Student: The target is a YbhB/YbcL family Raf kinase inhibitor-like protein from the Parcubacteria group: MPSQYTCDGENISPPLEISGAPEETESFALIVDDPDAPGGVWDHWLAWNIPEDTAVIEEGVAPPGKAGTNSFGKTSYGGPCPPSGTHRYFFKLYALDSKLDIHSESPKNVLEGAMKGHILEQAKLVGLYRRSN

The starting binder is a nanobody: DVQLVESGGGSVQAGGSLRLSCAASGRTSSILLTAWFRQAPGKEREFVVAIRSKSGRRSYADSVKGRFTISVDNAKDTVYLQMNSLKPEDTAVYYCAALGLDYAVDKYPWYWGLGTQVTVSS

Here is the predicted structure of the unmutated complex.
Amino acid sequence: MPSQYTCDGENISPPLEISGAPEETESFALIVDDPDAPGGVWDHWLAWNIPEDTAVIEEGVAPPGKAGTNSFGKTSYGGPCPPSGTHRYFFKLYALDSKLDIHSESPKNVLEGAMKGHILEQAKLVGLYRRSN
Amino acid sequence: DVQLVESGGGSVQAGGSLRLSCAASGRTSSILLTAWFRQAPGKEREFVVAIRSKSGRRSYADSVKGRFTISVDNAKDTVYLQMNSLKPEDTAVYYCAALGLDYAVDKYPWYWGLGTQVTVSS
Repeated sequence: MPSQYTCDGENISPPLEISGAPEETESFALIVDDPDAPGGVWDHWLAWNIPEDTAVIEEGVAPPGKAGTNSFGKTSYGGPCPPSGTHRYFFKLYALDSKLDIHSESPKNVLEGAMKGHILEQAKLVGLYRRSN
Repeated sequence: DVQLVESGGGSVQAGGSLRLSCAASGRTSSILLTAWFRQAPGKEREFVVAIRSKSGRRSYADSVKGRFTISVDNAKDTVYLQMNSLKPEDTAVYYCAALGLDYAVDKYPWYWGLGTQVTVSS
């Protein structure tokens, strides 16, 4: 991943393009997490109720819809900041057959629970990052 | 800023036990996660165990599960690593690390101690 999307740079969200969603899609959800983090999976970015007609989420712009509380305790994007080694950062996008009725700022486990039974498709991208210290 | 000081390192025979301490000072309320890493000669620093400040959730590297236990004394701002059933391959310098959060500048720096040597003889 370019350093501008990490704690070593501007720490802004990367751009995302959405295509190929099923016709019955009512909303998207986005989960960005790091399974390689010390202390277990670390959540970096959570969003849901992204409109079904969304084609691009622009660089440094919050997705339209609702935002969840990540492992930093924030609702905004938190970029990679691995303490050592190269970590995998999974950008997981879900096409859902409904909008979700959960409180804004909900954590990942609540979002995942609400998505159960509503996932039409999912896609995954993996970013790699290592700090140069 | 946060300062971390490790103690409790030393030499022990295989099968023995040691207890490491990591005393934190400074802006300790800003710590999101405290972790132990270790580094053997000629190897990269590797994760051993971590504990999240808010939830208390613990995570252990596979190589130490069932032998090492992390615990916290919040009154003393101190994290402990109980190391049991030690093996020669546990020989390393053990580093305490903490991930902080500074809301004022939206930064989350890592803080590191200077390390404490653990040597396990066969």

How does it sit?

Tutor: Every structure here is modelled, and every verdict on binding is a prediction from that model, not a measurement. Numbering runs sequentially along each chain.

In the binder's CDR3, Tyr108 lies against target Cys7, Phe72 and Cys81 and hydrogen-bonds to Asn11 and the Gly79 backbone, while binder Asp106 pairs with target Lys74. The binder's Trp110 and framework aromatics cover target Pro38 and Pro83. Its Leu32, Arg52 and Leu99 gather around target Trp42.

Student: What does L99I do in CDR3?

Tutor: Predicted binding is improved. Unlike leucine, Ile99 only grazes target Trp42, along with Phe72, but binder Leu101 now reaches target Lys74. The different branching may let the loop settle better. The swap is kept.

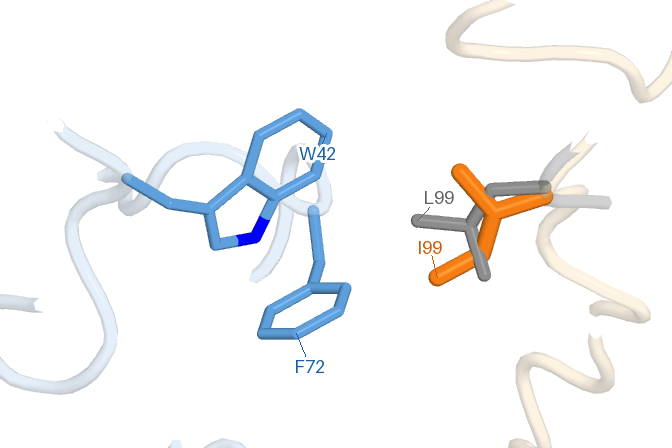
L99I beside target Trp42 and Phe72, with the old side chain gray, the new one orange and target residues blue. These views use one predicted model apiece and draw its polar contacts as dashes; the text goes by what most predictions agree on, which may be fewer bonds.

Student: And A104R with W110H, both in CDR3?

Tutor: Predicted binding is sharply reduced, so both are dropped. The nanobody can no longer be placed reliably. Ala104 has no lasting contact, whereas Trp110 covers target Pro38 and Pro83 and bonds to the Cys81 backbone. Losing that broad ring is the likelier cause, though the swaps are not separated.

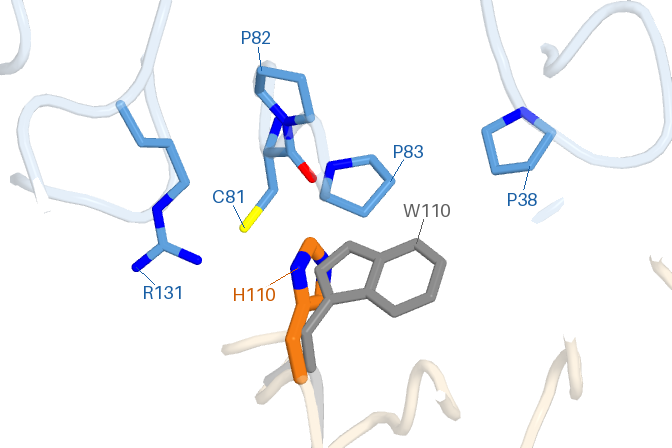
W110H with target Pro38, Cys81 and Pro83.

Student: What about L33A in CDR1 with I99A?

Tutor: This pair is predicted to be very harmful and is discarded. In the best design so far, Leu33 rests on target Trp42 and Ile99 brushes it. With alanines, no dependable binding arrangement emerges, perhaps because too little nonpolar surface remains around that ring.

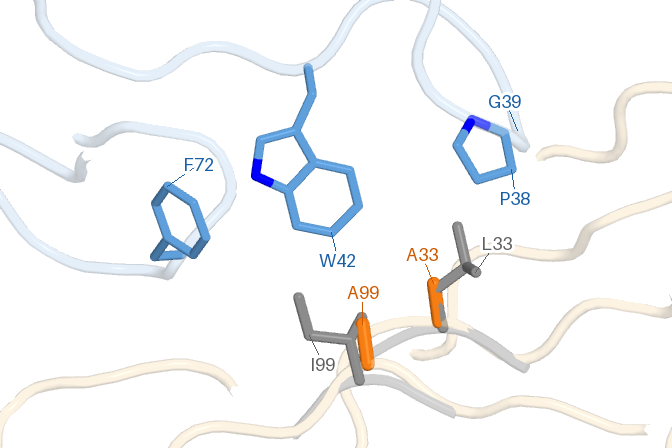
L33A and I99A with target Trp42 and Phe72.

Student: How does S59Y in CDR2 fare with L101W in CDR3?

Tutor: Predicted binding is reduced, and neither stays. Ser59 touches target Gly39; Tyr59 also bonds to its backbone and reaches Gly40. But Trp101 gives up leucine's contact with target Lys74, binder Ala50 leaves target Pro38, and binder Tyr108 leaves target Cys7. The larger rings may displace their neighbours.

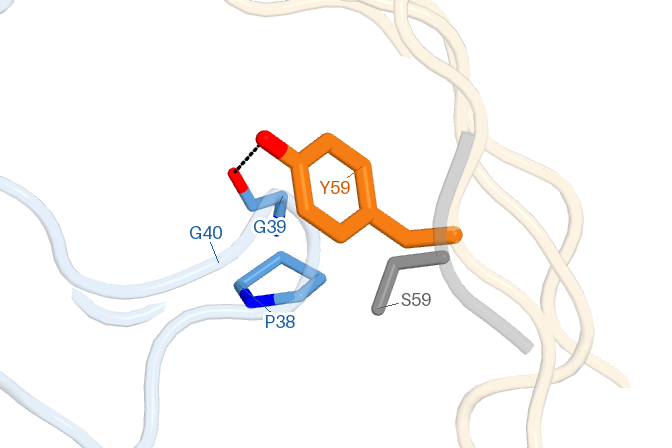
S59Y with target Pro38, Gly39 and Gly40.

Student: What happens with A50L in CDR2 and D106M?

Tutor: Together they are predicted to be very harmful, so they are set aside. Leu50 extends alanine's contact with target Pro38 to Gly39, but binder Phe37 loses Pro38. Uncharged Met106 cannot keep the salt bridge to target Lys74. Crowding, the lost charge or both could be responsible.

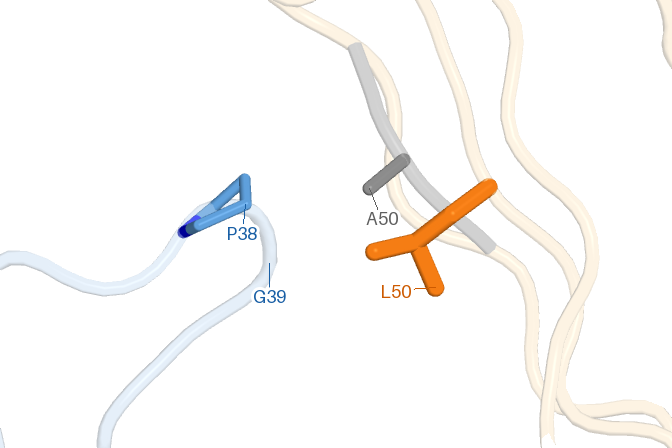
A50L with target Pro38 and Gly39.

Student: What comes of L32D with L33I, both in CDR1?

Tutor: Predicted binding is greatly reduced, and neither is kept. Leu32 lies against target Trp42 and Phe72, and Leu33 against Trp42; after the swaps, the nanobody's placement is uncertain. A charged aspartate probably suits those aromatic rings poorly, though the isoleucine may contribute too.

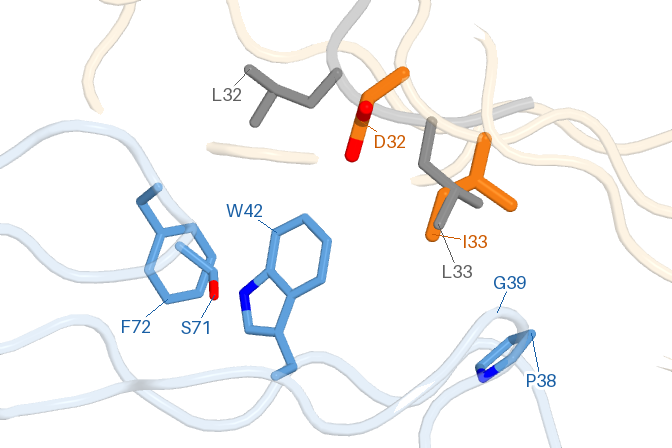
L32D and L33I with target Trp42 and Phe72.

Student: And L33V with the CDR3 swap P109D?

Tutor: Predicted binding is improved, and both carry forward. Val33 retains leucine's contact with target Trp42. Where Pro109 has no steady partner, Asp109 forms a salt bridge with target Arg131. Binder Lys107 also bonds to the target backbone at Cys7 and Gly9, although binder Asp106 loses its bridge. The new charge pair plausibly helps, but its share is not isolated.

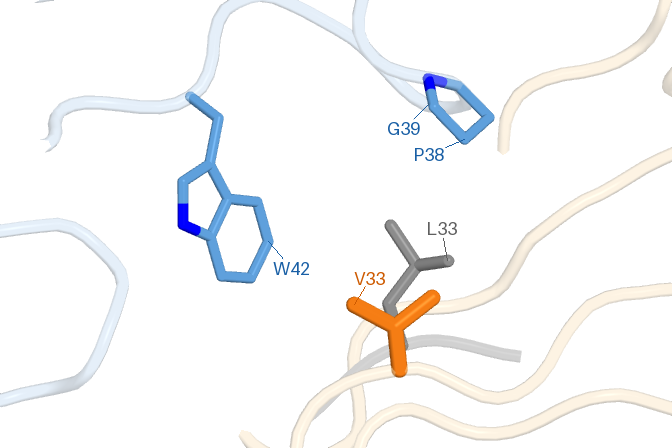
L33V with target Pro38, Gly39 and Trp42.

Student: How about R52L and S59N in CDR2?

Tutor: They are predicted to be helpful, making this the best design so far. Leu52 trades arginine's contacts with target Trp42 and the Val41 backbone for one with Gly39. Asn59 bonds to the target backbone at Pro38, where serine uses Gly39. Elsewhere, binder Ala50 regains target Pro38, binder Asp106 recovers its bridge, and binder Leu101 meets target Phe72. The gain may come from this broader resettling.

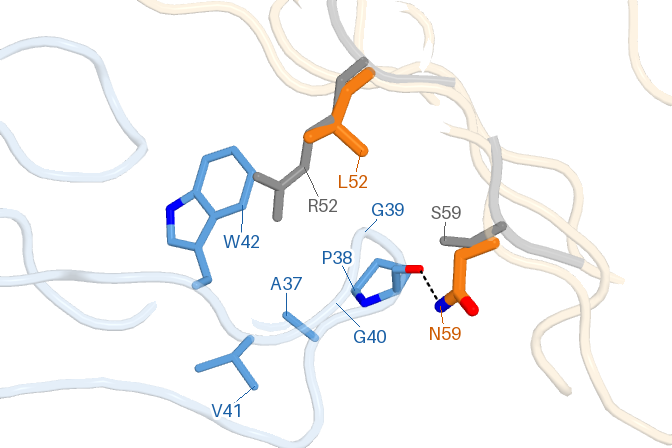
R52L and S59N with target Pro38, Gly39, Val41 and Trp42.

Student: What if L52R and I99L restore two starting residues?

Tutor: Predicted binding is essentially unchanged, so the best design so far stands. Arg52 replaces leucine's touch on target Gly39 with backbone bonds to Gly39 and Val41, and both restored residues lie against target Trp42. However, binder Tyr108 loses target Cys7 and Asn11, and binder Leu101 leaves target Phe72. The gains and losses seem to cancel.

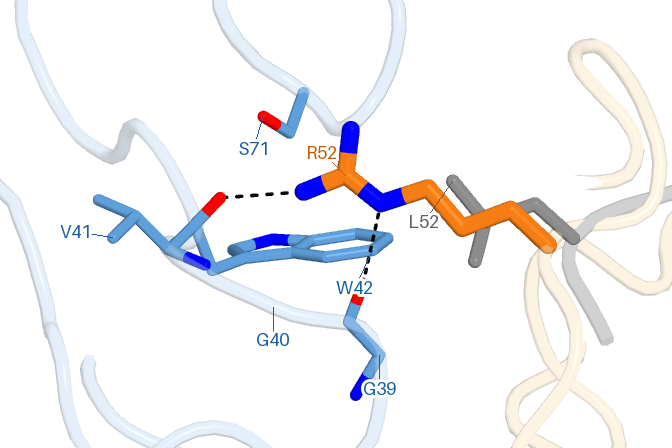
L52R with target Gly39, Val41 and Trp42.

Student: What does A50S do alone?

Tutor: It is predicted to be harmful, and alanine stays. Ala50 nestles against target Pro38, while Ser50 hydrogen-bonds to that residue's backbone instead. The bond may not repay the cost of taking a hydroxyl out of water.

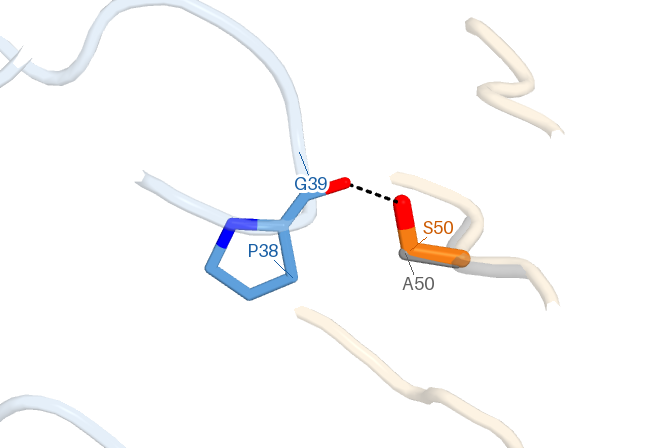
A50S with target Pro38 and Gly39.

Student: And L52Y?

Tutor: Predicted binding is strongly reduced, so leucine remains. Tyr52 lies on target Trp42 rather than Gly39, while binder Ala50 and Leu101 lose target Pro38 and Phe72 respectively. The rigid ring may wedge the surfaces apart in a way flexible arginine does not.

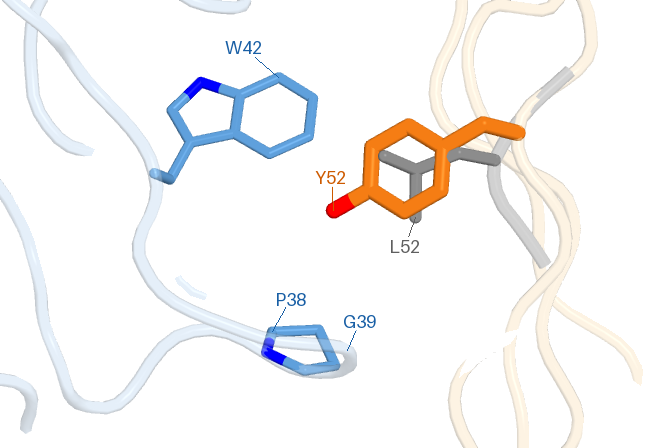
L52Y with target Pro38, Gly39 and Trp42.

Student: How does the design with L101Y fare?

Tutor: Its predicted binding is reduced, and it is dropped. Leu101 touches target Phe72, but Tyr101 finds no lasting partner. Binder Asp106 loses its bridge and binder Tyr108 loses target Cys7 and Asn11, which new contacts from binder Lys107 apparently cannot offset. As with tryptophan, a ring seems to fit poorly here.

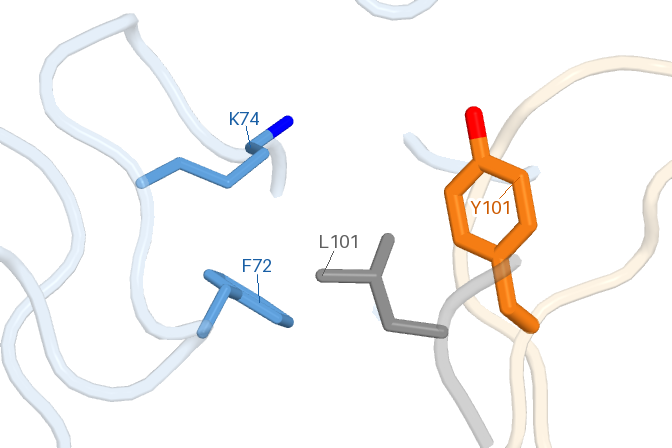
L101Y with target Phe72 and Lys74.

Student: What about L52Y together with Y108W?

Tutor: The combination is predicted to be very harmful and is discarded. Tyr108 touches target Cys7, Phe72, Gly78 and Cys81 and bonds to Asn11 and Gly79; the bulkier Trp108 keeps only Phe72. That looks costly, but L52Y alone already causes a large drop, so tryptophan's share is unclear.

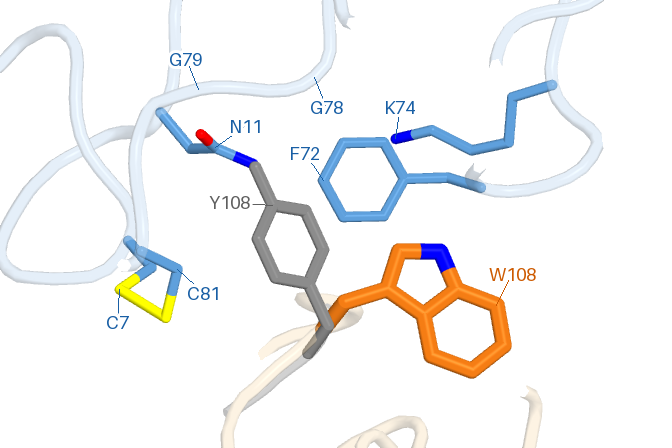
Y108W with target Cys7, Asn11, Phe72, Gly79 and Cys81.

Student: And N59Q with I99L?

Tutor: Predicted binding is improved, and both are kept. Gln59 exchanges asparagine's bond to target Pro38 for backbone bonds to Gly39 and Gly40, and rests on Gly39 as binder Leu52 eases away. Leu99 sits on target Trp42, where Ile99 merely skims Phe72. Since I99L brings no net gain alongside L52R, glutamine's longer reach is an appealing explanation, though it is not tested alone.

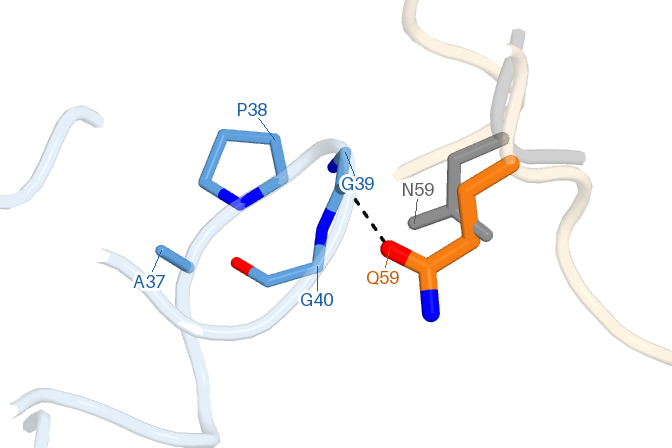
N59Q with target Pro38, Gly39 and Gly40.

Student: What happens with L52R and Y108D?

Tutor: They are predicted to be harmful, and neither stays. Leu52 hardly meets the target, whereas Arg52 bonds to its backbone at Gly39, Gly40 and Val41 and lies on Trp42. Yet Asp108 retains only target Phe72 of tyrosine's partners. The short, charged side chain probably cannot fill the space the ring leaves.

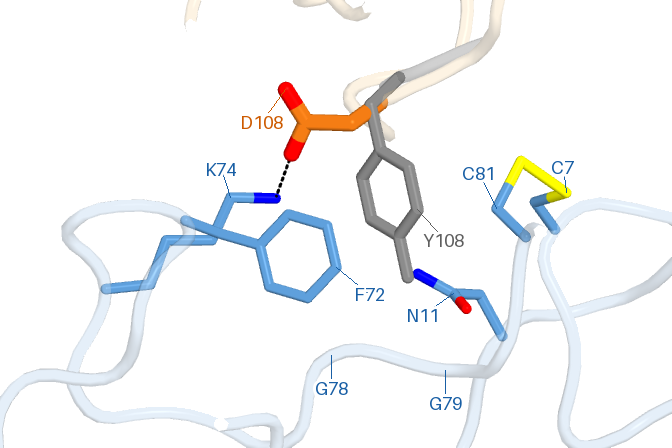
Y108D with target Cys7, Asn11, Phe72, Gly79 and Cys81.

Student: Which design comes out best overall?

Tutor: The one carrying L33V, R52L, S59Q and P109D, with position 99 back at leucine. Its predicted binding is greatly improved over the start, and its interface is modelled with confidence. Its sequence is: DVQLVESGGGSVQAGGSLRLSCAASGRTSSILVTAWFRQAPGKEREFVVAILSKSGRRQYADSVKGRFTISVDNAKDTVYLQMNSLKPEDTAVYYCAALGLDYAVDKYDWYWGLGTQVTVSS

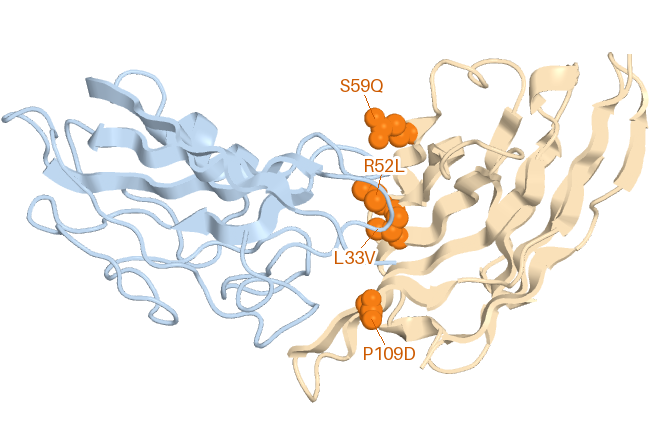
The final complex, with the target pale blue, the binder pale orange and side chains that differ from the start as orange spheres.

Student: So what does this target want from a binder?

Tutor: The predictions favor two aromatic anchors in CDR3: Tyr108, against target Cys7, Phe72 and Cys81 and bonded to Asn11 and Gly79, and Trp110, covering target Pro38 and Pro83 with the framework aromatics. Beside them, acidic binder residues at 106 and 109 complement target Lys74 and Arg131.

Around target Trp42 and Phe72, they favor medium-sized aliphatic side chains at binder positions 32, 33, 99 and 101. The target loop from Pro38 to Gly40 suits a small alanine at binder position 50 and an amide at 59 that can reach its backbone. Binder position 52 takes leucine and appears to tolerate arginine.

They disfavor rings at 52 or 101 and serine at 50. On the less certain evidence of paired swaps, they also argue against charge at 32, alanines at 33 and 99, bulk at 50 and replacing either anchor. Extra hydrogen bonds are not expected to help reliably when they cost existing packing.